# Reading a nanobody interface on CutA, one design at a time

The target is CutA, a bacterial protein linked to tolerance of divalent metal ions. The binder is a nanobody: a single antibody domain that reaches its target mostly through three loops, CDR1 to CDR3. No laboratory measurements stand behind this tutorial; structures and effects on binding alike are computational predictions.

Target sequence: MSDLEASAKHIVFFITTASAEEGERIARSLLEERLAACVNIVPAVRSFFWWEGKVQEEAEVLLIGKGRADLFPKVQGLVRALHSYTVPEIISFPITSGLPDYLSWIDDSTLPPGFR

Starting nanobody: EVQLQASGGGLVQAGGSLRLSCAASGRTSDLYAIAWFRQAPGKEREFVTAIILDTGLTSYTDSVKGRFTISRDNAKNTVYLEMNSLKPEDTAVYYCATKPKNPTPESYRAKGFAYWGQGTQVTVSS

Predicted structure:
Amino acid sequence: MSDLEASAKHIVFFITTASAEEGERIARSLLEERLAACVNIVPAVRSFFWWEGKVQEEAEVLLIGKGRADLFPKVQGLVRALHSYTVPEIISFPITSGLPDYLSWIDDSTLPPGFR
Amino acid sequence: EVQLQASGGGLVQAGGSLRLSCAASGRTSDLYAIAWFRQAPGKEREFVTAIILDTGLTSYTDSVKGRFTISRDNAKNTVYLEMNSLKPEDTAVYYCATKPKNPTPESYRAKGFAYWGQGTQVTVSS
């Protein structure tokens, strides 16, 4: 089996929130549940999208999480429960390569509490 | 379609305890999660805690961790909020709301918490 087939172990994921307070709450919950190793918060994005036949614009906040791919279903469940939107943006991308010590840190930071 | 009834509020001294209930009736098969929010006078409504009904997974805002516990009784379609070590800053009207499994939004970014119950007043005196 190629290493590319195993490369889906780590992910970067995006979550868009309506406000900084929502973004911080979701980020803290993900870390406390050990579902992410790190969450960056980009405090201001402008989102343009089609709705009801016209382009709308909203000010939003972008969360960039790093974690394990096998935990992403739990990330989706927790974020969906906390998120103010009915259908939030929760998407992920595989990390195809990275600094080995950083990838190991992702693994260490997403172990159940008590393994550290 | 879903009705929520929040109850259990009251007046309590700082350091005291209260238990709130959120009972759901109607089309309860569509419930994914129940959350508690609170609103103090002159402030915006803020998130307190939530529970995913199928898994029991919980989340808490920082200011209530270790003091508040959310739990569920799925057979009764009821969620409880045990509030211990209450502080004057916990004074607010507490509301429960639900996250549906199958939302029918006017927009994907529409508010996803629905079926807000009437609030129950919690007052913590110093």

Residues are numbered sequentially along each chain, not by an antibody scheme.

The target's site mixes three kinds of surface. Helices offer greasy L78, A81 and L82 among charged R25, R28, E32, E33, K74 and R80. Strands add aromatic F49 and W51 beside acidic E58 and E60. A loop running through H83, S84, Y85 and T86 exposes backbone that can hydrogen-bond.

In the starting model, the binder's CDR1 and CDR2 lie mainly on the helices, while CDR3 follows the loop and strands. Binder R109 forms a salt bridge with target E60, and binder K65 forms one with target E32.

Each design below changes the current lead, which at first is the starting nanobody. Mutations arrive in groups, so an outcome belongs to the group.

## N102Q, S107L, A110S, G112L

What happens when four CDR3 positions change together, two of them to leucine?

Prediction: the design ranks far lower, and the starting nanobody remains the current lead. There, S107 packs against target W51 and its backbone hydrogen-bonds to T86. A110 and G112 pair backbone to backbone with T86 and S84, while N102 only approaches R80. The variant has no reliable modelled placement, so its new contacts are unknown. One plausible cause is the bulk that G112L adds where the chain runs close to the target.

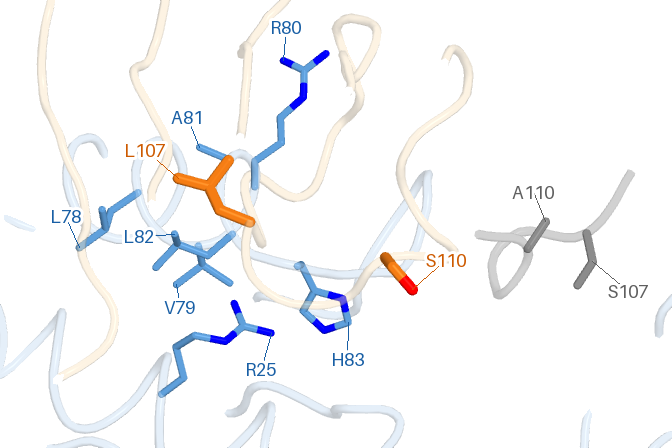
S107L and A110S, with the old side chains gray, the new ones orange and target residues including R80, A81 and L82 blue; the variant is laid onto the earlier design's pose. Dashes in these pictures mark polar contacts in a single prediction; the discussion ignores those that don't recur across predictions.

## I52V, P103G, G112T

Can CDR2 lose one carbon at I52 while CDR3 takes P103G and G112T?

Prediction: this design also ranks far lower, so the lead is unchanged. I52 packs on target A81, P103 sits loosely near R80 and T86, and G112 pairs with the backbone of S84. Again the variant's pose is too uncertain to read. Valine resembles isoleucine closely, so the added size at G112 is the likelier problem, though the group doesn't prove it.

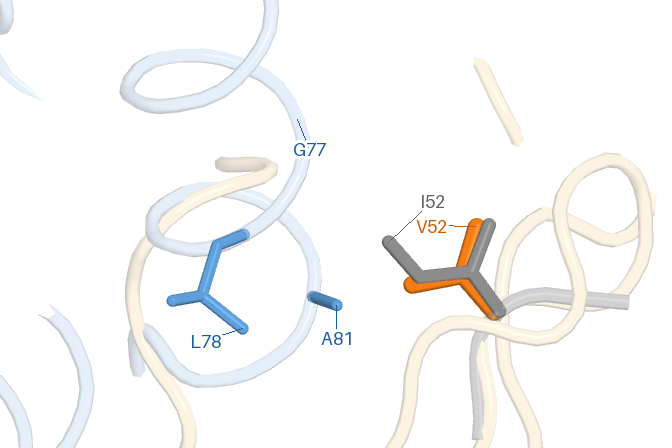
I52V near target residues G77, L78 and A81, with the variant laid onto the earlier design's pose.

## S107D, Y108I

How does the CDR3 stretch facing W51 and V87 respond to an acid and a branched aliphatic?

Prediction: the design ranks lower, and the lead stays. S107 packs on target W51, with a backbone hydrogen bond to T86. Y108 packs on V87 and makes backbone hydrogen bonds to T86 and V87. What replaces these contacts can't be said, because no trustworthy pose emerges. A charged aspartate is probably a poor neighbor for aromatic W51.

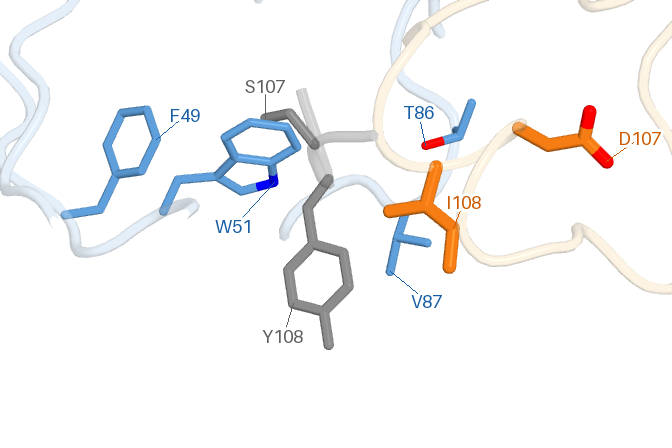
S107D and Y108I near target residues F49, W51, T86 and V87, with the variant laid onto the earlier design's pose.

## Y32D, K101D, P103L

Would two new acids, one in CDR1 and one in CDR3, suit a surface containing R80, with P103L alongside?

Prediction: the group is expected to reduce affinity, and the lead holds. Y32's side chain hydrogen-bonds to the backbone of target G77 and packs on R80 and A81. K101's backbone hydrogen-bonds to R80, and P103 lies loosely nearby. The new arrangement isn't modelled confidently. Aspartate is small and charged, so it likely can't replace tyrosine's broad packing, even with basic R80 close by.

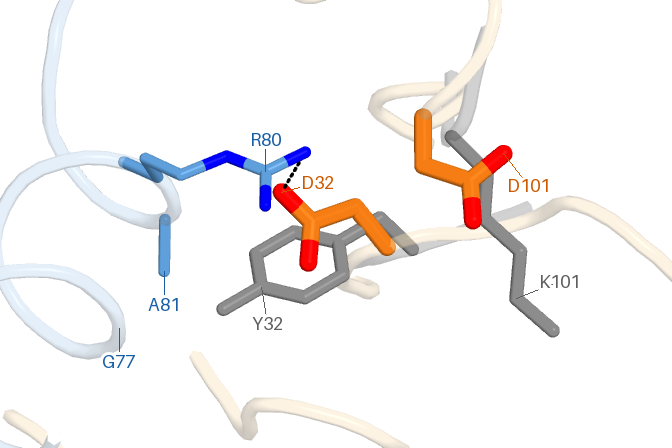
Y32D and K101D near target residues G77, R80 and A81.

## Y32L, A110H

What if position 32 becomes greasy instead, while A110 in CDR3 becomes histidine?

Prediction: the design ranks higher and becomes the current lead, carrying both mutations. L32 gives up the hydrogen bond to G77 but still packs on target R80 and A81. H110 trades backbone pairing with T86 for a hydrogen bond to E58. Elsewhere, L57 leaves L78, P100 loses its hydrogen bond to R80, and S107 leaves W51. Polar histidine plausibly suits acidic E58, but the two mutations can't be credited separately.

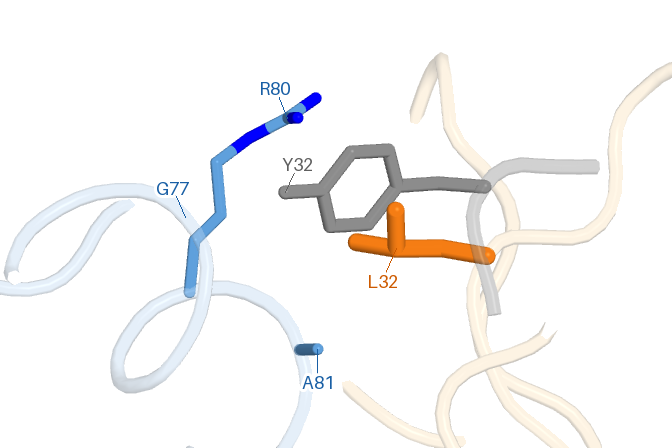
Y32L near target residues G77, R80 and A81.

## H110V, F113Y

Does CDR3 do better with a greasy residue at 110 and an added hydroxyl at 113?

Prediction: it ranks lower, and the lead is kept. V110 loses the hydrogen bond to target E58, yet packs on W51 and restores backbone pairing with T86. Y113's side chain gains a hydrogen bond to the backbone of A81, where F113 was merely close. K99 and S107 also gain contacts, with R80 and T86. Losing the polar partner for E58 may matter, but these contacts don't really explain the drop.

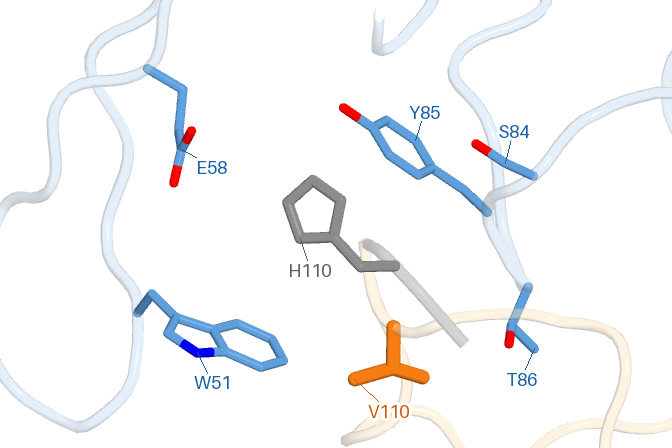
H110V near target residues W51, E58, S84, Y85 and T86.

## I52V, T55D, P100Q, K101R

I52V returns, now with T55D in CDR2 and P100Q and K101R in CDR3. What does this mixture do?

Prediction: the design ranks higher, and all four mutations join the current lead. V52 keeps packing on target L78 but leaves A81 and L82. D55 comes near K74, Q100 gains a backbone hydrogen bond to R80, and R101 keeps the one K101 had. F47, L57 and T58 pick up L82, K74 and E33, while L32 leaves A81 and H110 loses E58. Opposite charges at D55 and K74 offer one sensible, unproven reason.

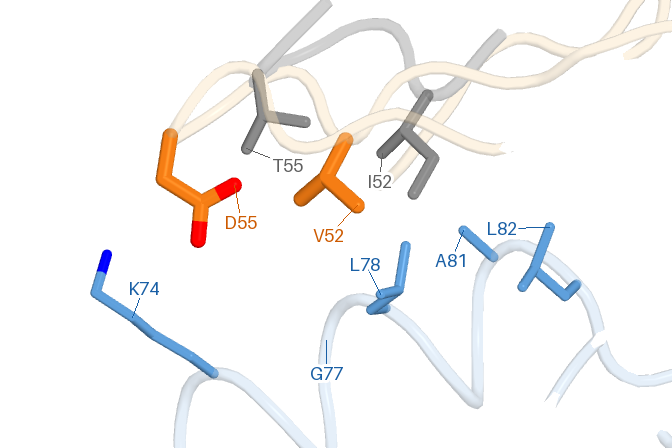
I52V and T55D near target residues K74, G77, L78, A81 and L82.

## L32P, D55L, S59P, K99L

How much do CDR1, CDR2 and CDR3 tolerate when two prolines and two leucines arrive at once?

Prediction: the design ranks far lower, leaving the lead in place. L32 packs on target R80, and D55 sits near K74. S59 hydrogen-bonds to S29 and packs on L82. K99's side chain hydrogen-bonds to the backbone of R80, H83 and Y85, and packs on A81. The variant's own pose is unreliable. Neither P59 nor L99 has a side chain able to make the hydrogen bonds it replaces, a likely part of the cost.

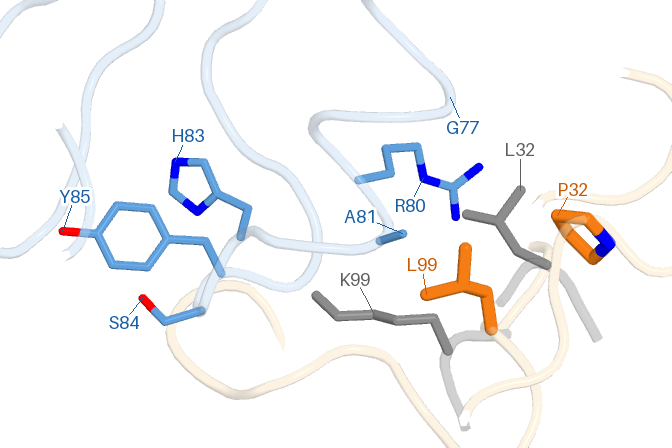
L32P and K99L near target residues G77, R80, A81, H83, S84 and Y85.

## V52M, T58H, S107M

Do larger side chains at two CDR2 positions and one CDR3 position find more to hold?

Prediction: affinity is expected to fall sharply, and the lead survives. M52 moves from target L78 to G77 and A81. T58 had hydrogen bonds to E33 from both backbone and side chain; H58 is only nearby. M107 loses S107's packing on W51. L57 and K99 also drop contacts with K74 and A81, though D62 gains a salt bridge with R28. Losing the hydrogen bonds to E33 is a reasonable suspect.

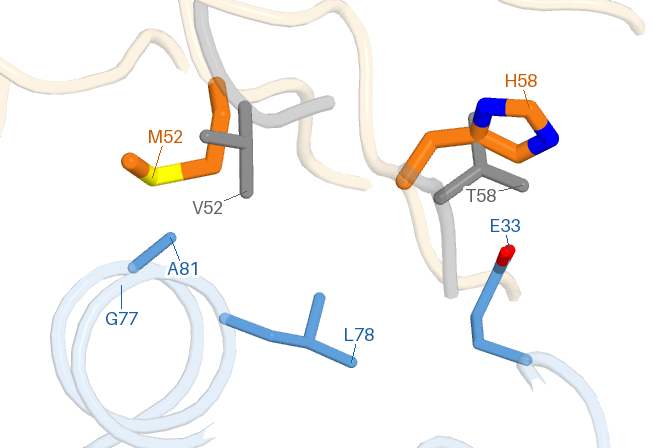
V52M and T58H near target residues E33, G77, L78 and A81.

## H110K, K111R

Both mutations put a basic side chain in CDR3. Does position 110 accept lysine?

Prediction: the design ranks about level, so neither mutation is adopted. H110 had backbone hydrogen bonds with target T86, and K111 had one too; K110 and R111 only hover near that loop. K99 also stops packing on A81. These losses would suggest a decline, so the contacts don't account for the near tie.

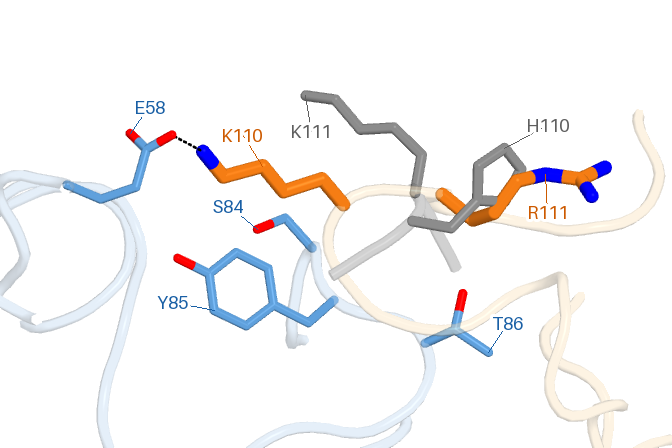
H110K and K111R near target residues E58, S84, Y85 and T86.

## N102Y, T104D, Y108H

Two of these CDR3 positions, 102 and 104, have no steady target contact. Can changing them with Y108 matter?

Prediction: yes, the design ranks higher, and all three mutations enter the current lead. Y102 and D104 still lack steady contacts. H108 gives up Y108's packing on target V87 and its backbone pairing there. Meanwhile R109 packs on W51 and pairs with the backbone of T86, and H110 regains its hydrogen bond to E58 while losing its pairing with T86. The benefit may come through these neighbors, but which mutation is responsible remains open.

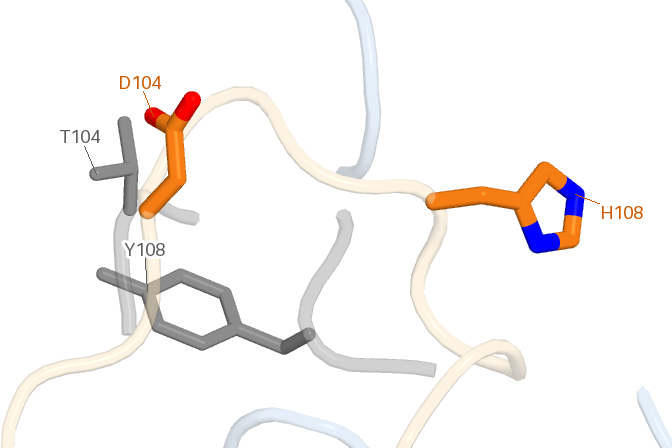
T104D and Y108H, with the old binder laid onto the new pose and no target residue close enough to be drawn.

## L57E, T58I, K99Y, S107G

What follows when CDR2 gains an acid and an aliphatic, and CDR3 swaps K99 and S107?

Prediction: the design ranks far lower; the lead doesn't change. L57 packs on target E33 and K74, and T58's backbone hydrogen-bonds to E33. K99 packs on R80 and A81, while its side chain hydrogen-bonds to the backbone of H83 and Y85. S107 is only close to W51 and T86. The replacement contacts can't be read with confidence. Glutamate at 57 would probably meet repulsion from E33.

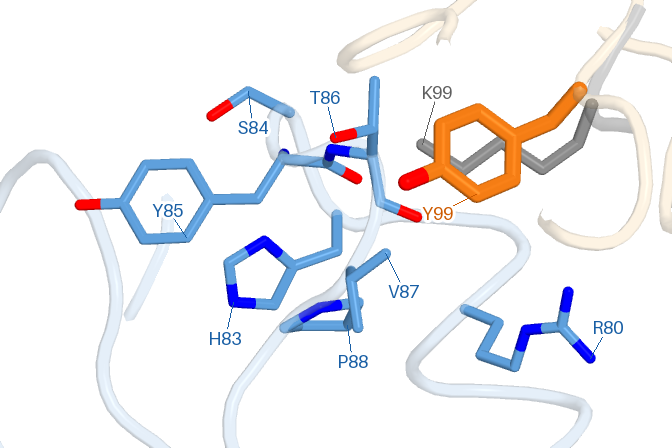
K99Y near target residues including R80, H83, S84 and Y85, with the variant laid onto the earlier design's pose.

## D55L, L57F, S59T, H110G

Can more greasy surface in CDR2 pay for removing the side chain at 110?

Prediction: the design ranks far lower, and the lead stands. F57 reaches more of the target, adding L35 and L78 to E33 and K74, and T59 keeps S59's contacts with S29 and L82. But L55 loses D55's salt bridge with K74, and G110 loses H110's hydrogen bond to E58. T58's hydrogen bond to E33 goes as well. Extra packing seemingly doesn't repay the lost polar and charged contacts.

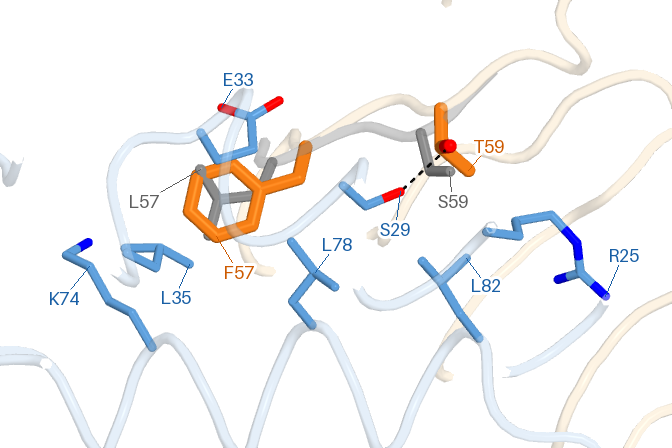
L57F and S59T near target residues including S29, E33, K74 and L82.

## T58S, R101K, H110G

Here H110G comes with two conservative swaps, T58S and R101K. Is that gentler?

Prediction: the design still ranks lower, and the lead is retained. S58 and K101 preserve the backbone hydrogen bonds to target E33 and R80. G110 loses the contacts with E58 and Y85. R109 loses its salt bridge with E58 and pairing with T86, while H108 gains backbone pairing with T86 and V87. Glycine has no side chain to offer E58, which probably contributes.

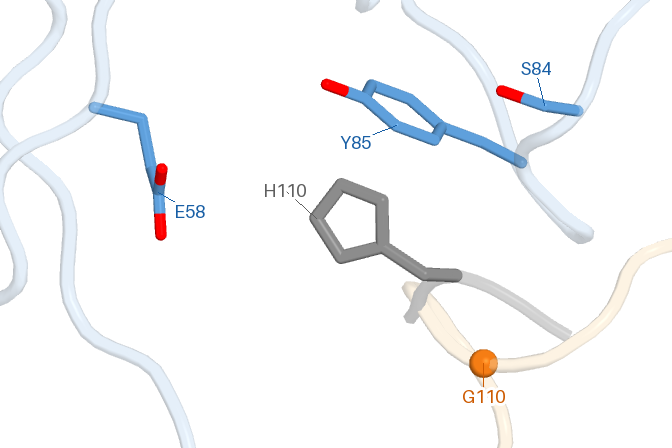
H110G near target residues E58, S84 and Y85.

## D55T, Q100E, R101D, F113W

With R80 so close, do two acids in CDR3 help, alongside D55T and F113W?

Prediction: the design ranks far lower, so the lead persists. D101 does gain a salt bridge with target R80 and keeps the backbone hydrogen bond. E100, however, loses its own, and T55 loses the salt bridge with K74. W113 is merely near A81. K99 and H110 lose hydrogen bonds to Y85 and E58, while L32 and L57 gain some packing. One new charge pair apparently can't offset these losses.

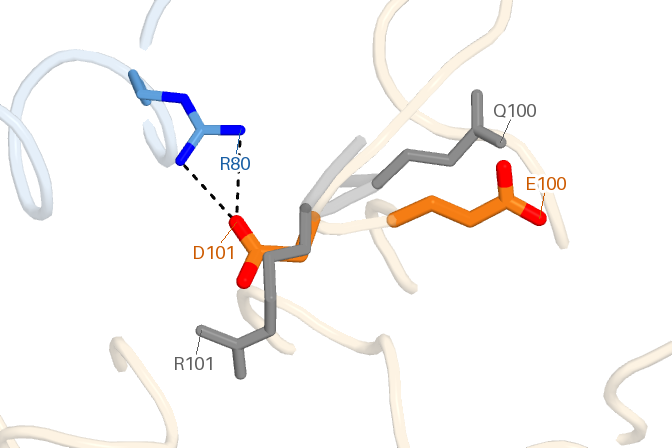
Q100E and R101D near target residue R80.

## L57Y, K99I, R109Q, K111N

What does the interface do without the charges of K99, R109 and K111, and with tyrosine at 57?

Prediction: the design ranks far lower, and the current lead is unchanged. R109 packs on target F49, W51 and Y85, forms salt bridges with E58 and E60, and pairs with the backbone of T86. K99 and L57 hold the contacts described earlier, while K111 is only near S84 and T86. No dependable pose shows what replaces them. Glutamine is uncharged, so losing R109's salt bridges is a likely cost.

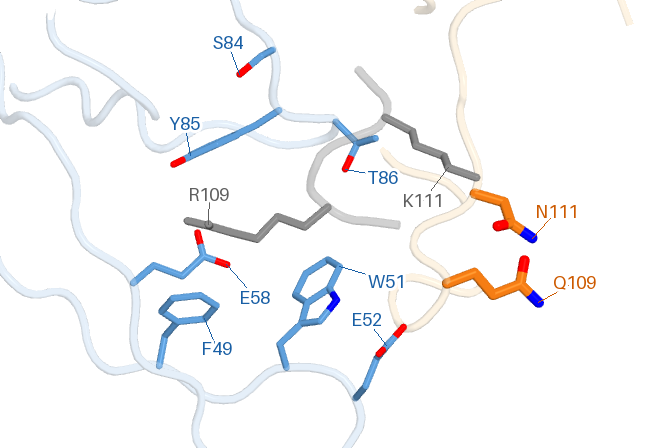
R109Q and K111N near target residues including F49, W51, E58 and Y85, with the variant laid onto the earlier design's pose.

## The finished design

The overall best is the lead formed with N102Y, T104D and Y108H. It also carries Y32L, A110H, I52V, T55D, P100Q and K101R, and it is predicted to rank far higher than the starting nanobody.

Final nanobody: EVQLQASGGGLVQAGGSLRLSCAASGRTSDLLAIAWFRQAPGKEREFVTAIVLDDGLTSYTDSVKGRFTISRDNAKNTVYLEMNSLKPEDTAVYYCATKQRYPDPESHRHKGFAYWGQGTQVTVSS

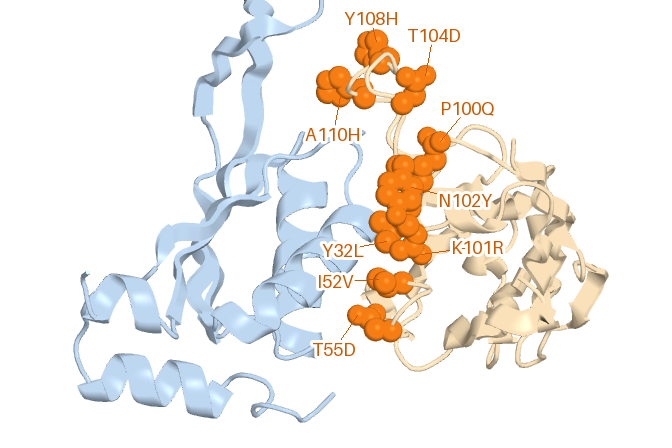
The whole final complex, with the target pale blue, the binder pale orange and the side chains that differ from the start shown as orange spheres.

## What this target wants from a binder

The predictions favor a binder that matches each patch in kind. Against the acidic strands, keep a positive charge at R109 for E58 and E60. Histidine at 110 fits beside E58; valine and glycine there rank lower in their groups, though lysine comes out level.

Along the target's loop, K99 should keep a side chain that can hydrogen-bond to backbone: leucine, tyrosine and isoleucine all appear in designs that rank far lower. G112 is best left small, since both groups that enlarge it fall far.

On the helices, position 32 favors a greasy side chain over aspartate or proline. An acid at 55 suits K74, while leucine at 57 and a small hydroxyl residue at 59 look safest. At 58, keep the backbone hydrogen bond to E33, although T58S shows that keeping it isn't enough. At 101, basic residues look safer than aspartate, despite the salt bridge aspartate can form with R80.

Avoid trading polar or charged partners for extra grease, and don't judge a design by its number of contacts. Because every design changes several positions at once, these remain leanings to test one mutation at a time.